# Substitutions in a minibinder against an SRPBCC family protein

The target is an SRPBCC family protein from Actinomycetes.

Target sequence: MRSTAEVSVAAVIEAEPKAVYERVADVASMGRWSPECVRTAAGVGPAPVGAEFKGTNKGPSGRSWSTRCRVMVARPGERFTFRVRFWGMPVATWDYRFRPVGDGTATEVTETAVDQRNRLLWFLGSAVSGVWDRSAHNAETMRETLERLRETLEAERRAG

Starting binder sequence: MSRPQPYEIRVRERDERGAFRERVTFRDDRTGVEVTLVSVQPAGRPRPLWNIVDRDGRLLEEDPYDDRDAAVARAEELFDERRR

Backbone model:
Amino acid sequence: MRSTAEVSVAAVIEAEPKAVYERVADVASMGRWSPECVRTAAGVGPAPVGAEFKGTNKGPSGRSWSTRCRVMVARPGERFTFRVRFWGMPVATWDYRFRPVGDGTATEVTETAVDQRNRLLWFLGSAVSGVWDRSAHNAETMRETLERLRETLEAERRAG
Amino acid sequence: MSRPQPYEIRVRERDERGAFRERVTFRDDRTGVEVTLVSVQPAGRPRPLWNIVDRDGRLLEEDPYDDRDAAVARAEELFDERRR
Repeated sequence: MRSTAEVSVAAVIEAEPKAVYERVADVASMGRWSPECVRTAAGVGPAPVGAEFKGTNKGPSGRSWSTRCRVMVARPGERFTFRVRFWGMPVATWDYRFRPVGDGTATEVTETAVDQRNRLLWFLGSAVSGVWDRSAHNAETMRETLERLRETLEAERRAG
Repeated sequence: MSRPQPYEIRVRERDERGAFRERVTFRDDRTGVEVTLVSVQPAGRPRPLWNIVDRDGRLLEEDPYDDRDAAVARAEELFDERRR
């Protein structure tokens, strides 16, 4: 029996939805937030729908792998979604939703990863990355991503 | 530096028959408090039931919920109470 695994992490960031969105959608900077993504090859600034970019990732094994990504949804301040493929095979869809909270000066960000790998890609990807429980690993790396975003955006707000 | 904030982790799985498994964890790293909502699918029941457990997996309430939104609301209440 094959299941589709979905992991979401949500946290409140003390920054306006568009400001949070702009940092998330600026995929060239993704290595600053994601503990697993070490580099992206992408244009600067918020990526529009249909934009393609390449991510280079590094897991606990110390091995690196590259994936190709495509932005599927780009709604400023509301939603940003991209799909991830490896050699044409589906890997994951990443979805970010932004909900204003309080008087609109803070944002609840929900980061969701949906695992789309077939059994072969699951096995090979697990061996290469060193991650055999992707859901648990993703929950931790996604939490770290939101924390790093929060620290950066809240520091920027204090300075500005 | 920023202090840790509470957060919510959700893991959802659907099998090929549409059967539903979900865990929703509210966690506060500052206090160490964790409250988890866990779906269970008893044999012969078409929809899941929902248990609320602590960090050690102990039930915080004896009876499960059959309404996810009610279970979520209660789990949030328990989480907020315990992390004060």

Nothing here was measured in the lab: the structures are predictions, and each effect is judged from the computed interface.

1. R14->N shortens an arginine in the binder's first strand. The starting design has no reliable placement on the target, so R14 has no contacts to assign. Predicted binding is about the same, the placement stays uncertain, and the starting design remains the parent sequence.

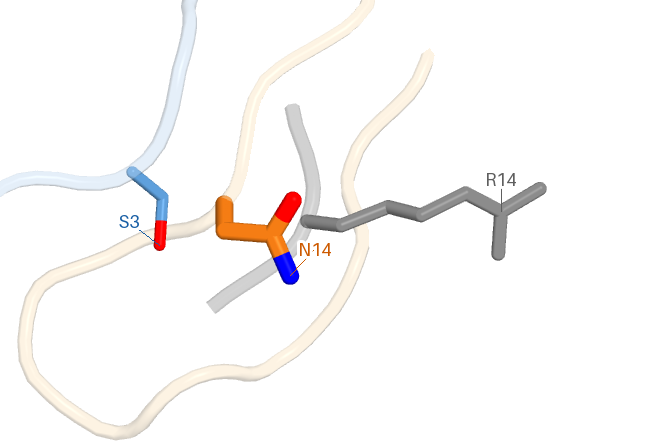
R14->N near target S3, with the old binder overlaid on the new pose, the old side chain gray, the new one orange and target residues blue. These views use one predicted model apiece and draw its polar contacts as dashes; the discussion ignores those that don't recur across predictions.

2. R12->Y puts an aromatic ring on the same strand, replacing another arginine with no defined partner. The mutant is a poorer predicted binder. It has no settled pose either, so contacts cannot explain the loss.

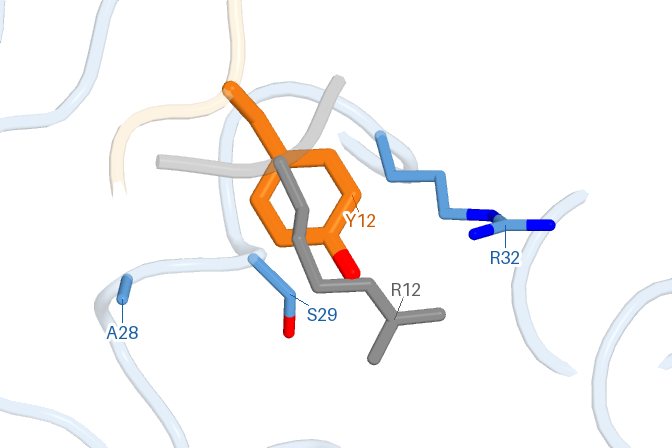
R12->Y overlaid near target A28, S29 and R32.

3. R12->A trims that arginine to a methyl group. The modelled interaction gets weaker, again with no dependable structure to show why.

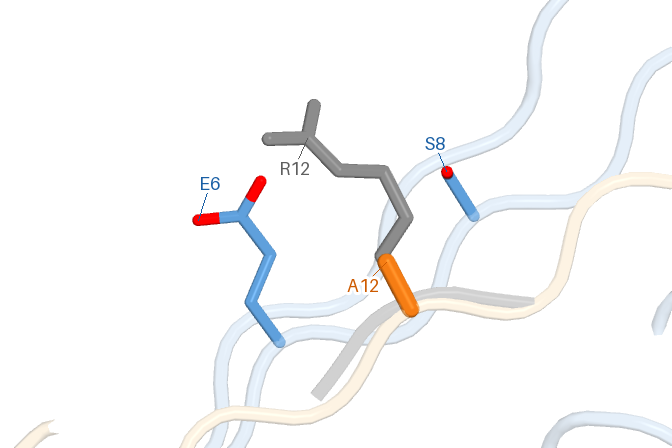
R12->A overlaid near target E6 and S8.

4. R12->A/D15->F/R27->Y removes three charges from the first two strands, none with an assignable contact. Predicted binding weakens and the pose is still unresolved. R12->A was unfavorable alone, so the aromatics need not be responsible.

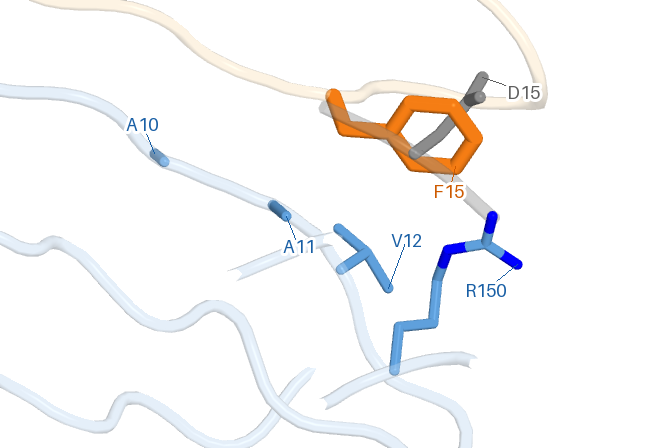
D15->F overlaid near target A10, A11, V12 and R150.

5. E8->V replaces a first-strand glutamate, also without a known partner, with a small branched hydrophobe. This is a better predicted binder and becomes the parent sequence. A defined pose appears in which binder V8, R10, R12 and R14 form backbone hydrogen bonds with target A10, S8, E6 and T4, respectively, the pattern of antiparallel strands. Since V8 makes its contact through the backbone, valine probably helps by favoring the extended conformation that pairing needs.

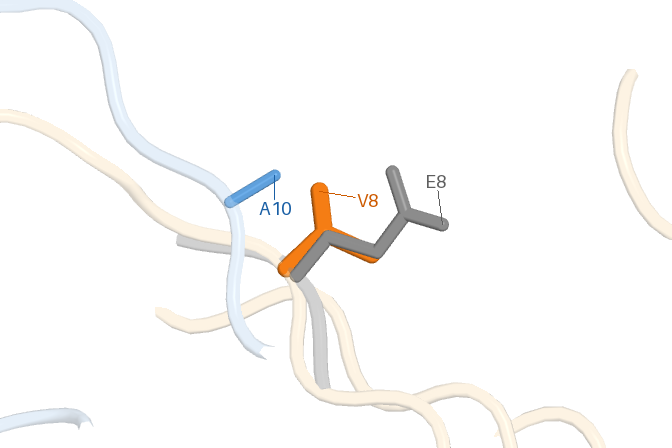
E8->V beside target A10.

6. Y7->R/R12->V/E13->L/D15->H changes much of the pairing strand. In the parent sequence, Y7 lies against target A11 and R143, R12 pairs with target E6, E13 touches target A5 and hydrogen-bonds to S135, and D15 grazes target R2 and S3. The modelled interaction gets much weaker, and the defined pose is lost. Replacing a packed ring with a positive charge beside target R143 is a plausible cause, though no substitution is isolated.

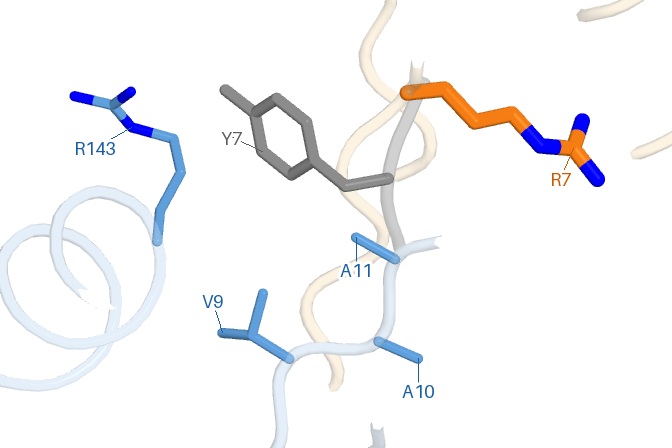
Y7->R laid onto the parent pose, with target V9, A10, A11 and R143.

7. P4->V/V11->I/R14->E/D15->F alters P4 and D15, which only brush the target, along with V11, which rests on target V7, and R14, the backbone partner of target T4. The result is a poorer predicted binder. It cannot be placed reliably, leaving the cause open.

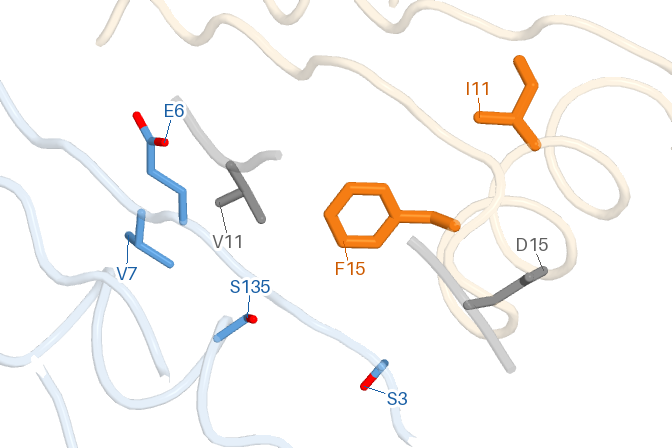
D15->F and V11->I laid onto the parent pose, with target S3, E6, V7 and S135.

8. V8->P changes the residue whose backbone pairs with target A10. The modelled interaction weakens, and no clear pose survives. Proline lacks an amide hydrogen and fits poorly within a sheet, so it likely disrupts the pairing. Strand preference would explain why valine outperforms both proline and glutamate here.

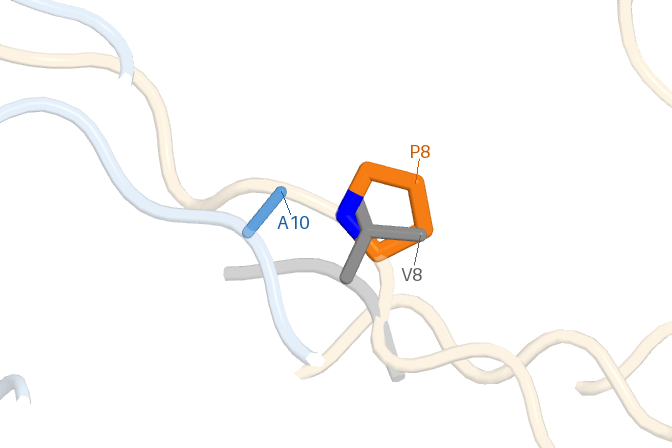
V8->P laid onto the parent pose, beside target A10.

9. R14->N returns, now with R14 paired to target T4. Predicted binding hardly moves, and the parent sequence stands. N14 keeps the backbone bond, which suggests that the side chain matters little, although binder E13 loses its hydrogen bond to target S135.

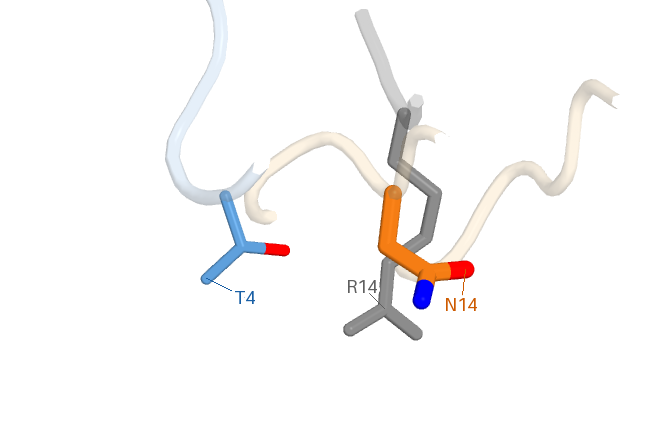
R14->N beside target T4.

10. I9->R/V11->I/E16->Q changes residues that sit against target V9, V7 and M1, respectively. This mutant is a far poorer predicted binder, with no trustworthy placement. The likeliest cause is I9->R, which pushes a charge against a hydrophobic valine, but the two milder substitutions cannot be excluded.

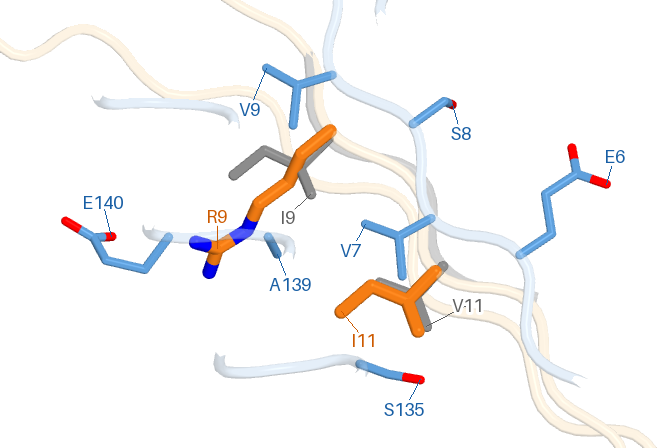
V11->I and I9->R with target E6 through V9, S135, A139 and E140.

11. R10->K keeps the positive charge where the binder's backbone pairs with target S8. The modelled interaction is essentially unchanged, so the substitution is not kept. K10 makes the same backbone bond, and the two long basic side chains appear interchangeable.

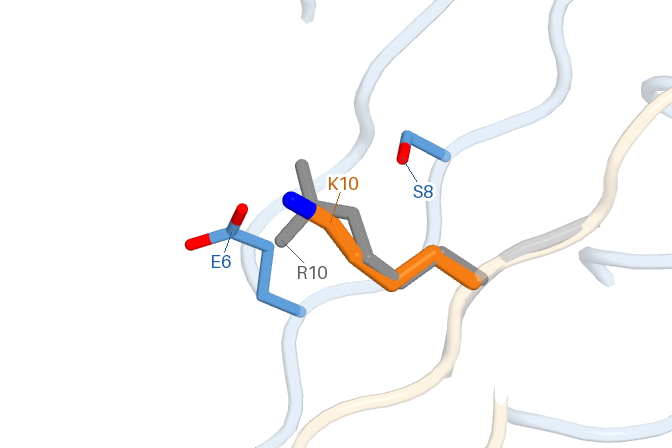
R10->K with target E6 and S8.

12. R12->A is tried again, this time with R12 paired to target E6. Predicted binding stays level, and the parent sequence is retained. A12 preserves the pairing, while binder S2, Y7 and E13 lose contacts with target E154, A11 and S135, respectively. The same substitution hurt the starting design, so V8 may make the strand more tolerant.

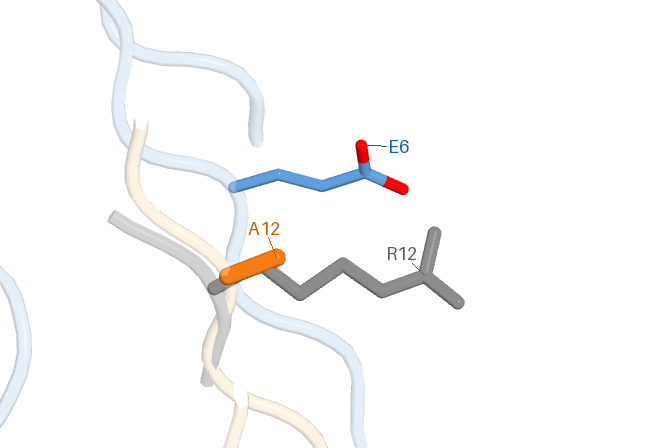
R12->A beside target E6.

13. P6->E/Y7->H/R12->V/R27->L spans two strands. P6 skims target A11, Y7 rests on target A11 and R143, and R12 pairs with target E6. R27 forms a salt bridge with target E140 while lying near the like-charged R143. The modelled interaction gets weaker and the pose becomes uncertain. Losing the tyrosine packing or the salt bridge could explain it. Both mutants that replace Y7 also carry R12->V, so those effects cannot be separated.

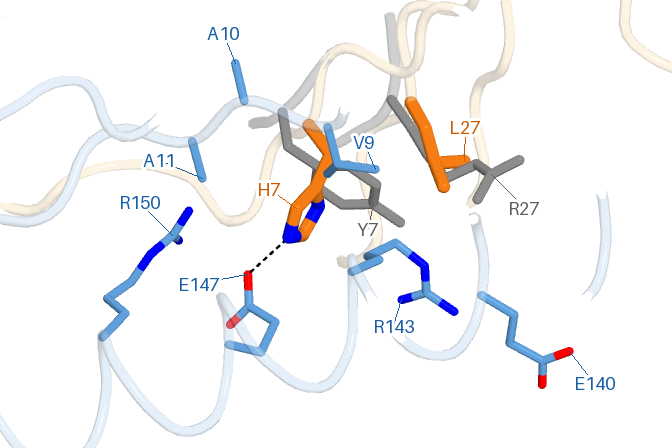
Y7->H and R27->L with target V9, A11, E140, R143, E147 and R150.

14. P4->R/V11->I/E13->R changes a loop proline just within reach of target R150, the valine on target V7, and the glutamate contacting target A5 and S135. The mutant is a better predicted binder, and all three substitutions carry forward. R13 forms a salt bridge with target D133 and keeps the S135 hydrogen bond. I11 reaches target S135 as well as V7, while R4 lightly contacts target E147 and R150. Binder Y7 also gains packing with target V9 and a hydrogen bond to E147. Better charge matching and fuller packing may both contribute, though V11->I also appeared in two poorer mutants and is never tested alone.

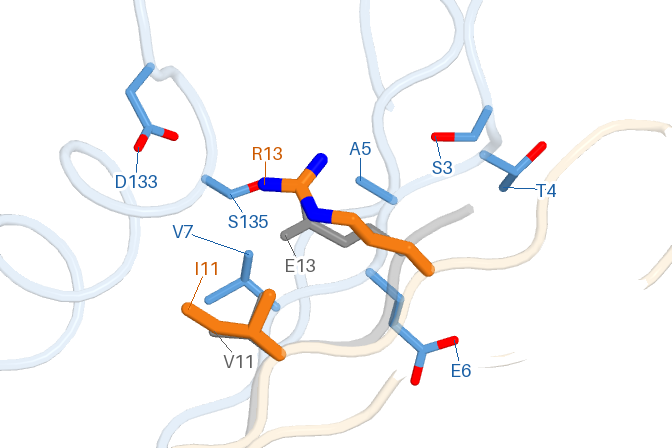
E13->R and V11->I with target S3 through V7, D133 and S135.

15. P6->V replaces the proline at the start of the pairing strand, in marginal contact with target A10, A11 and R150. The modelled interaction gets stronger, making this the parent sequence. V6 itself only grazes target A10, A11 and V12, but binder R4 gains a salt bridge with target E154. Against that, binder R4 and D29 approach like charges at target R158 and E147, and binder Y7 loses its hydrogen bond to E147. With such mixed contacts, the benefit may come from a more regular strand, as at position 8.

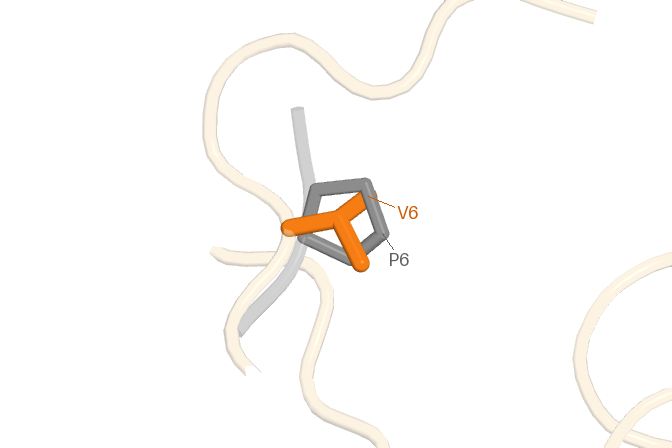
P6->V, with no target residue close enough to be drawn.

16. Q5->N/R10->M/A43->P/R47->E alters Q5, at the fringe of target R150, R10, paired with target S8, and two loop residues with no persistent target contact. A better predicted binder results, and all four substitutions are kept. M10 retains the backbone bond and lays its side chain against target E6. Binder Y7 gains a hydrogen bond to target R150, and binder R4 no longer crowds that positive charge. Added packing and reduced repulsion are plausible reasons, although the loop substitutions could act indirectly.

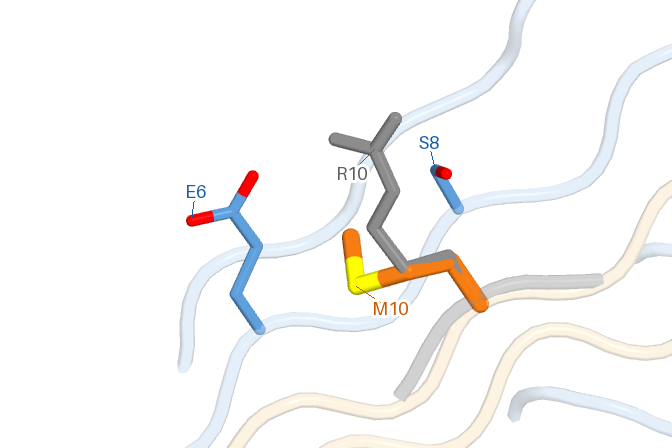
R10->M with target E6 and S8.

The best design is mutant 16, a far better predicted binder than the start, with a confidently modelled interface. It carries P4->R/Q5->N/P6->V/E8->V/R10->M/V11->I/E13->R/A43->P/R47->E.

Final binder sequence: MSRRNVYVIMIRRRDERGAFRERVTFRDDRTGVEVTLVSVQPPGRPEPLWNIVDRDGRLLEEDPYDDRDAAVARAEELFDERRR

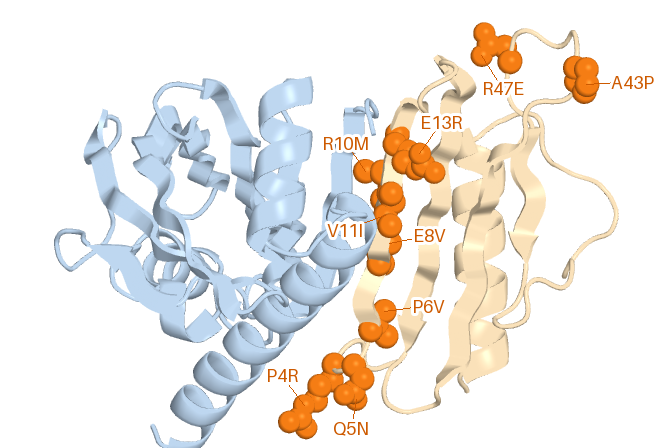
The final complex, with the target pale blue, the binder pale orange and side chains that differ from the start as orange spheres.

The predictions favor a binder that pairs a strand with target T4 through A10, using the backbone of binder positions 8, 10, 12 and 14. The clearest evidence is for strand-forming valine at positions 6 and 8, each beneficial on its own. Once the strand is paired, positions 10, 12 and 14 tolerate some side-chain changes, although M10 and R12 both add contacts with target E6 in the final model.

The intervening positions appear to need more specific chemistry, judging from combined substitutions. The models favor tyrosine at 7, reaching from target V9 and A11 to the helix bearing R143, E147 and R150, and branched hydrophobes at 9 and 11 against target V9 and V7. Arginine at 13 lies on target A5, though its bridge to D133 is not seen in the final model. Complementary charges flank the strand, with binder R4 meeting target E154 and binder D29 meeting target R143. The predictions argue against proline at 6 or 8, glutamate at 8 and, less certainly, replacing Y7 or putting a charge at 9.